Q: The target is an RNA 2',3'-cyclic phosphodiesterase from Eubacteriales, or possibly one domain of it: MRLFISINFNEEICNKIYDAICEIKKISNKGNFSRKENLHVTLAFLGEINPEDVDKIKACMDRVKGENFDMHIQGLGRFKRTGFDIYWIGIEQSHAMNKLHALLNNELNDNGFPVELREFKPHLTLGRQVICHYQEAKKIIEDLGLIIQPVNKFSLMLSERKNGKLTYTELYTKNI

The starting binder is a nanobody: EVQLVESGGGLVQAGGSLRLSCVASGIISSNDLMAWYRQPPGNERDWVATILRGNTAYADSVKGRFTVSRDNAKNTLYLQMNSLEPEDTATYYCWDKTRFIWGQGTLVTVSS

The predicted pose of the binder on its target:
Amino acid sequence: MRLFISINFNEEICNKIYDAICEIKKISNKGNFSRKENLHVTLAFLGEINPEDVDKIKACMDRVKGENFDMHIQGLGRFKRTGFDIYWIGIEQSHAMNKLHALLNNELNDNGFPVELREFKPHLTLGRQVICHYQEAKKIIEDLGLIIQPVNKFSLMLSERKNGKLTYTELYTKNI
Amino acid sequence: EVQLVESGGGLVQAGGSLRLSCVASGIISSNDLMAWYRQPPGNERDWVATILRGNTAYADSVKGRFTVSRDNAKNTLYLQMNSLEPEDTATYYCWDKTRFIWGQGTLVTVSS
């Protein structure tokens, strides 16, 4: 099973972000843009996991004792590839978000799951393989302004293709 | 209570080397996620390197020049810094992610 752990958005915020994605699509030559229902911020990417280990991951999540916080979302970024950029919106680092990520990684590590060693750079992916006028896309995201998502839970997500369509299914949710 | 104390900072010429140490007052294990951060004057604290078990990761700005290691018998984390540049001037902090403890920092100044 291909699994990840994420923070998801409420419907109002998904709608605002997806409207900005649609505006970027209109000015893009190419791109594989995120669907509204797939918008998320990844806390941990687990990769291919044996189905027998899912309950062990849920137990790791249950032991995480973070605190509620507001997630501040703003600023277009990209990872440049030759003709295949990845576009994202930045998430402001905070003590509470860094603590949640650290606690989760410690629990996963203690239970033999892989953890990312590179610095946690929280972000929301807008699209992959994007060919676009970056400065115009940056203006669209600047005009969107600061978005604030209250965070009081995080979810274990299954990534699969159903009829050729990338689909994320929530398997478990931990309230903070 | 575990405390972290950094040492080995100082003034060095560009192209020089320094070795930073971070001594823990308690036992650390290979399963403790340890990191180095740095704060350039007037700037935010930036990630430098992470070590977990035998695995390491580095910020792009220091990759190939800096090496993080640990000696569990001495409860010590190291940062070997080679080919230092003026942009490496910062206060360097040790971080124990497992315990959520920062050290007090050690100043490194790289002159041209």

Where do they meet?

A: At a helical stretch of the target, K99 to D110, and a loop, V115 to E119. The binder's CDR3 faces the helix, while CDR2 and framework residues W47 and D60 meet the loop. Numbering runs sequentially along each chain, without an antibody scheme. All structures and binding changes here are computed, not measured.

Q: Is binding predicted to be lost with T to R at position 98, in CDR3?

A: No, a large gain is predicted. Threonine only grazes target N106. Arginine reaches target D110 to form a salt bridge, and the binder's backbone at 97 and 98 now hydrogen-bonds to N106. This candidate becomes the reference, the design that further mutations build on.

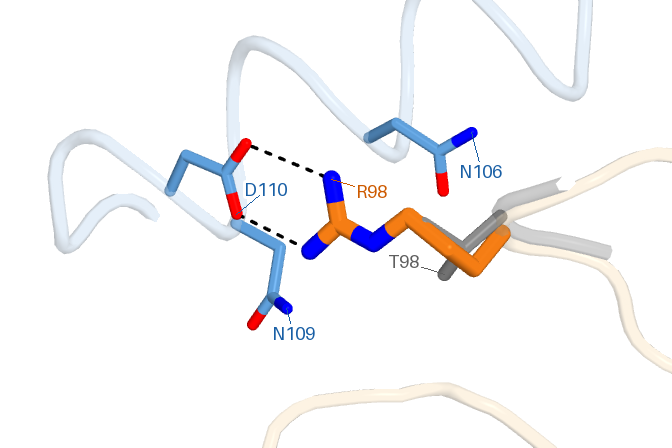
T to R at binder position 98 beside target N106, N109 and D110, with the old side chain gray, the new one orange and target residues blue. Throughout, dashed lines are the polar contacts of just the one model drawn; the text follows the consensus of the predictions, so the two can differ.

Q: Would you expect R to K at position 53 with A to T at position 57, both in CDR2, to destabilise the complex?

A: Yes, it is likely destabilised. Lysine keeps arginine's hydrogen bond to target N109, and threonine adds target R118 to alanine's contact with L117. These contacts don't explain the decline, and neither mutation can be singled out.

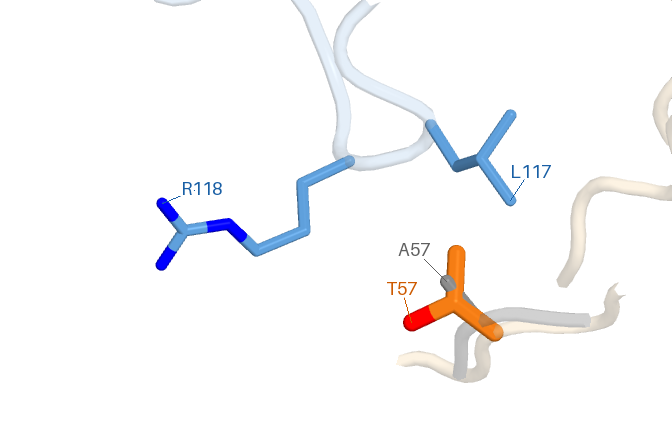
A to T at binder position 57, with target L117 and R118.

Q: Should N to R at position 55, in CDR2, bind worse than the reference?

A: No, the prediction is about the same. Asparagine hardly reaches target L117, whereas arginine lies against it and hydrogen-bonds to the backbone of target V115. Ordering a long, flexible side chain may cost what those contacts earn. The reference stays.

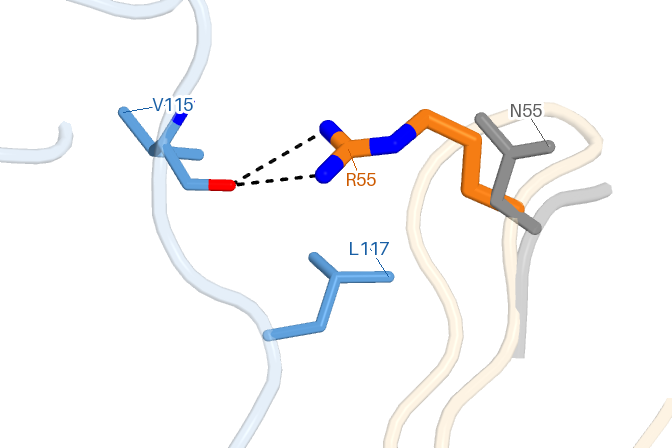
N to R at binder position 55, with target V115 and L117.

Q: Does binding get worse or better with T to F at position 50, in CDR2?

A: Much worse, most likely. Threonine rests against target L117 and hydrogen-bonds to its backbone. Phenylalanine yields no reliable pose, so its contacts are unknown, but a rigid ring may not fit so close to the loop.

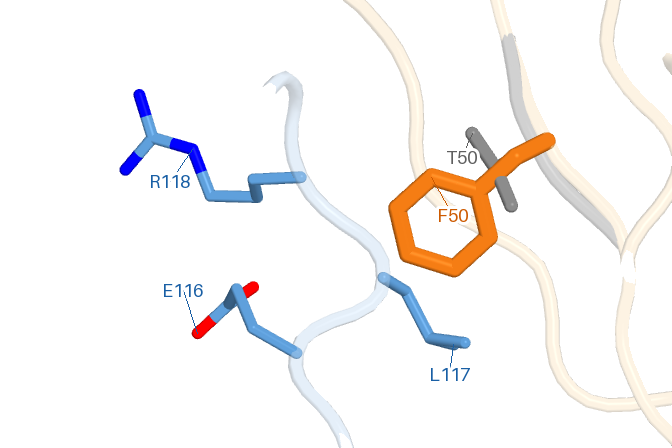
T to F at binder position 50, laid onto the earlier pose, with target E116, L117 and R118.

Q: Good or bad for binding: K to V at position 97 with R to T at position 98?

A: Very bad, by the prediction. In the reference, lysine lies along target A102 and N105 and hydrogen-bonds to H101 and, through its backbone, N106. Valine and threonine merely brush the helix, and the pose shifts. Binder R53 takes over the salt bridge to target D110, but both it and binder N31 lose hydrogen bonds to target N109. Undoing the arginine plausibly explains much of this, though valine may contribute.

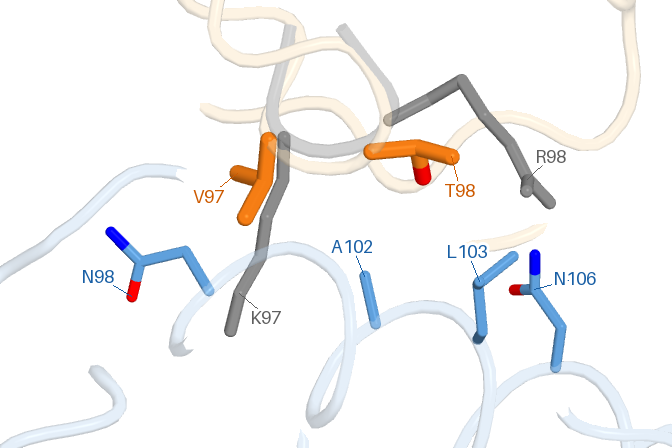
K to V at binder position 97 and R to T at 98, with the old binder laid onto the new pose beside target N98, A102, L103 and N106.

Q: Is binding lost with R to N at position 98?

A: Yes, predicted binding declines sharply. Asparagine sits against target N106, but the backbone hydrogen bond to it and the salt bridge to D110 both go. A short, neutral side chain apparently cannot replace arginine's reach and charge.

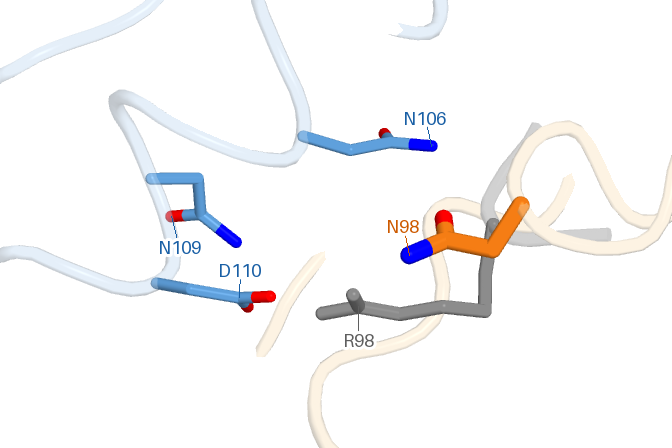
R to N at binder position 98, with target N106, N109 and D110.

Q: Would you expect T to M at position 50 with K to L at position 97 to destabilise the complex?

A: No, stability likely stays the same, and so does the reference. Methionine gives up threonine's hydrogen bond but nestles against target L117 and R118. Leucine loses target H101 and N105 while keeping the A102 contact and the backbone bond to N106. Neither lost hydrogen bond seems essential, although the mutations could offset each other.

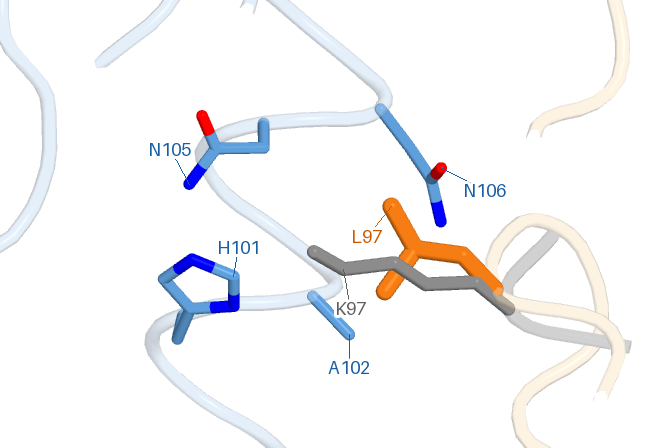
K to L at binder position 97, with target H101, A102, N105 and N106.

Q: Should R to Y at position 98 bind worse than the reference?

A: Yes, it is predicted to be far worse. Tyrosine settles against target L103, abandoning N106 and D110. Binder R53 again pairs with D110 and binder N55 bonds to target N109, but binder N31, R53 and K97 lose hydrogen bonds to the helix. Size without positive charge seems insufficient.

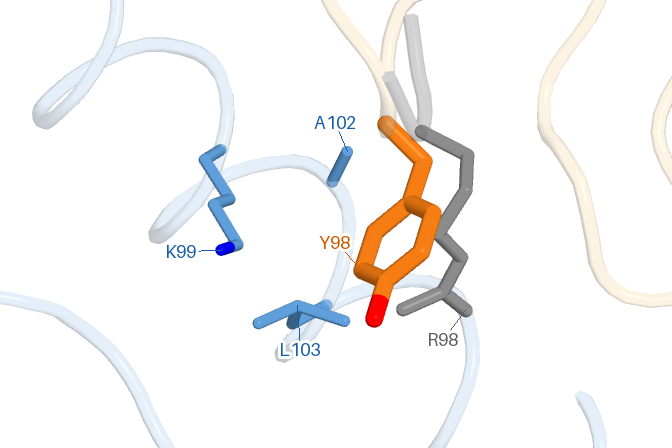
R to Y at binder position 98, with the old binder laid onto the new pose beside target K99, A102 and L103.

Q: Does binding get worse or better with N to Y at position 31, in CDR1?

A: Worse, most likely. The backbone hydrogen bond to target N109 survives, but asparagine's bond to target D110 disappears. A compact amide probably suits that carboxylate better than a bulky ring.

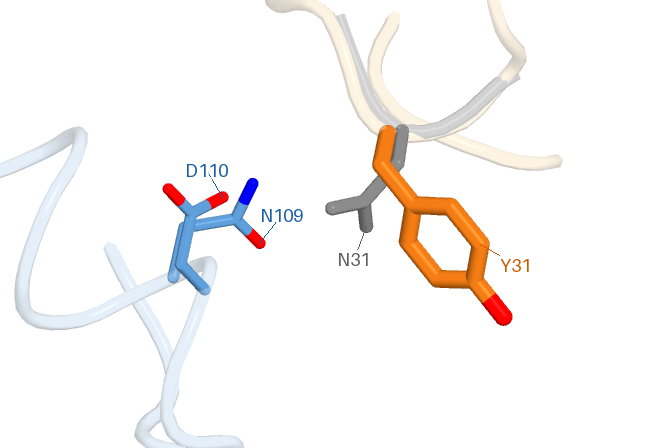
N to Y at binder position 31, with target N109 and D110.

Q: Good or bad: L to P at position 52, in CDR2, with N to R at position 55?

A: Very bad, as modelled. Leucine spans target N109 and L117, which asparagine only skims, and the candidate has no dependable pose. Since arginine at 55 is tolerated alone, proline is the likely cause, perhaps by removing that packing and distorting CDR2.

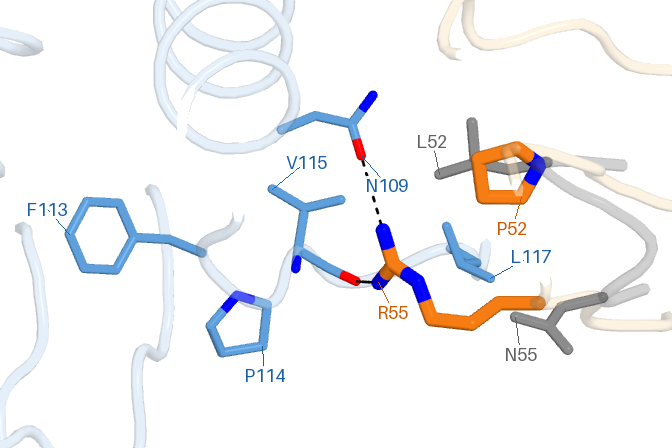
L to P at binder position 52 and N to R at 55, with target N109, F113, P114, V115 and L117.

Q: Is binding lost with F to N at position 100, in CDR3?

A: Yes, a steep decline is predicted. Phenylalanine covers target H95, N98, K99 and A102, whereas asparagine makes no lasting contact. The backbone bonds from binder 97 and 98 to target N106 also vanish, suggesting that a hydrophobic side chain here holds CDR3 against the helix.

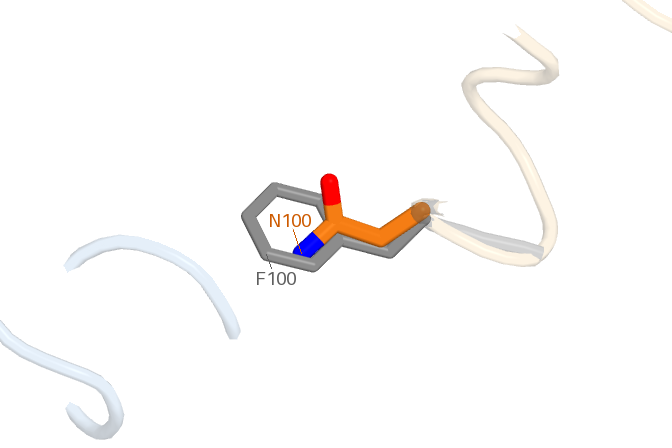
F to N at binder position 100, with the old binder laid onto the new pose and no target residue near enough to draw.

Q: Would you expect T to S at position 56, in CDR2, to destabilise the complex?

A: No, stability is likely unchanged. Both residues only graze target L117, so threonine's methyl group probably contributes little. The reference stands.

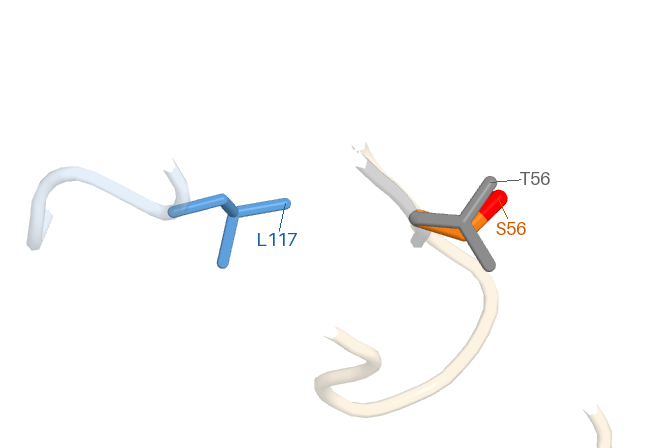
T to S at binder position 56, with target L117.

Q: Should N to E at position 31 bind worse than the reference?

A: Yes, it is expected to bind worse. Like tyrosine, glutamate keeps the backbone bond to target N109 and loses the bond to D110. That shared loss is the simplest explanation, and repulsion between the carboxylates may add to it.

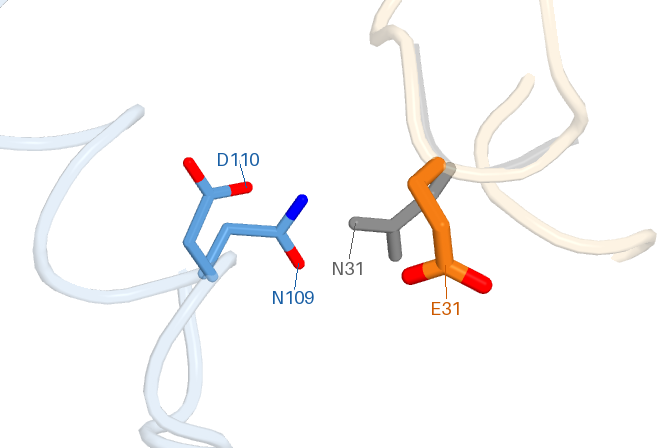
N to E at binder position 31, with target N109 and D110.

Q: Does binding get worse or better with L to I at position 33, in CDR1?

A: Better, most likely. Leucine brushes target E116 and L117, while isoleucine brushes N105, N106, N109 and V115. Binder A57 also gains contact with target R118. Such light contacts don't clearly explain the gain, though the branching may fit better between helix and loop. This is the new reference.

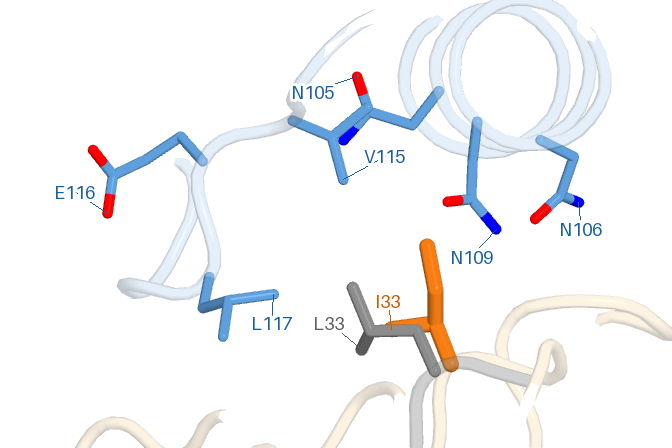
L to I at binder position 33, with target N105, N106, N109, V115, E116 and L117.

Q: Good or bad: K to Q at position 97 with F to L at position 100?

A: Good, according to the prediction. Glutamine gives up lysine's contacts with target H101 and N105, but keeps the others and adds hydrogen bonds to N106 and the backbone of A102. Leucine lies against target K99 and L103, in place of phenylalanine's spread from H95 to A102. Binder R98 loses its backbone bond to N106. Neither mutation can take sole credit, and both enter the reference.

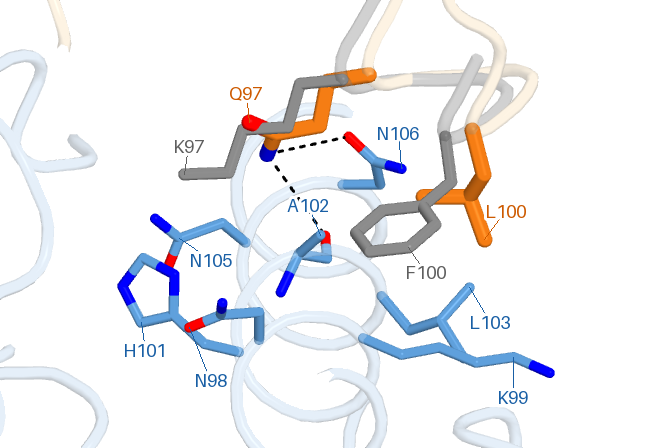
K to Q at binder position 97 and F to L at 100, with target N98, K99, H101, A102, L103, N105 and N106.

Q: Is binding lost with Q to P at position 97?

A: Yes, predicted binding declines. Proline retains only the backbone bond to target N106, and binder L100 slips off target L103. Its short, rigid ring probably cannot reach along the helix as glutamine, lysine and leucine do.

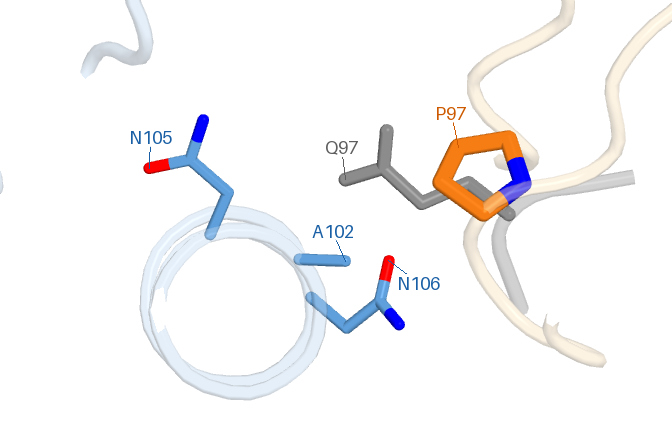
Q to P at binder position 97, with target A102, N105 and N106.

Q: Would you expect T to V at position 50 with Y to W at position 58, in CDR2, to destabilise the complex?

A: Yes, it is likely destabilised. Valine still touches target L117 but lacks the hydroxyl that bonds to its backbone. With tryptophan, the backbone bond from 58 to target R118 gives way to a faint contact. Either could matter, though the methionine candidate suggests the hydroxyl can be compensated for.

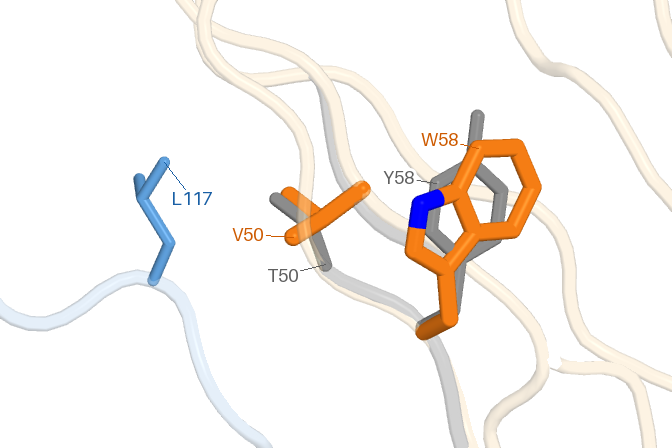
T to V at binder position 50 and Y to W at 58, with target L117.

Q: Which design is best overall?

A: The one with I33, Q97, R98 and L100. Its modelled interface is confident, and it is predicted to bind far better than the start: EVQLVESGGGLVQAGGSLRLSCVASGIISSNDIMAWYRQPPGNERDWVATILRGNTAYADSVKGRFTVSRDNAKNTLYLQMNSLEPEDTATYYCWDQRRLIWGQGTLVTVSS

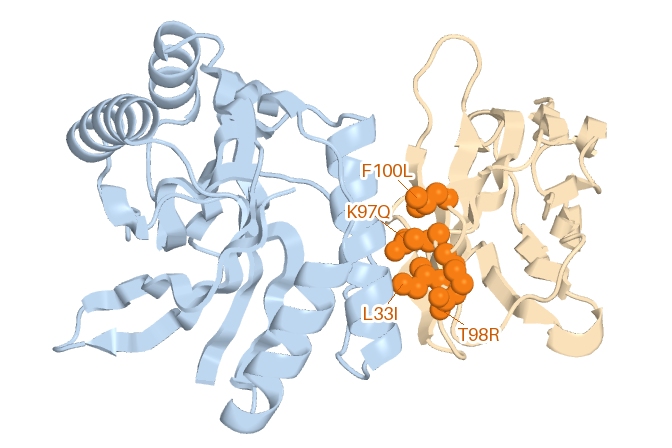
The final complex, with the target pale blue, the binder pale orange and side chains that differ from the start as orange spheres.

Q: What does this target want from a binder?

A: On the helix, the predictions favor arginine at binder 98 and asparagine at 31, both engaging target D110. They favor a hydrophobic residue at 100 near target K99, and a side chain at 97 long enough to reach A102, with L100 and Q97 the best pairing tried. Isoleucine is preferred to leucine at 33, and R53 supplies a hydrogen bond to target N109.

On the loop, they favor keeping binder T50, L52 and A57 around target L117, and Y58 bonded to R118. Binder W47 and D60 also hold R118, but are untested. Positions 55 and 56 appear more forgiving.

The predictions argue against short or aromatic neutral residues at 98, tyrosine or glutamate at 31, a small polar residue at 100, a bulky ring at 50, and proline at 97 or, probably, 52.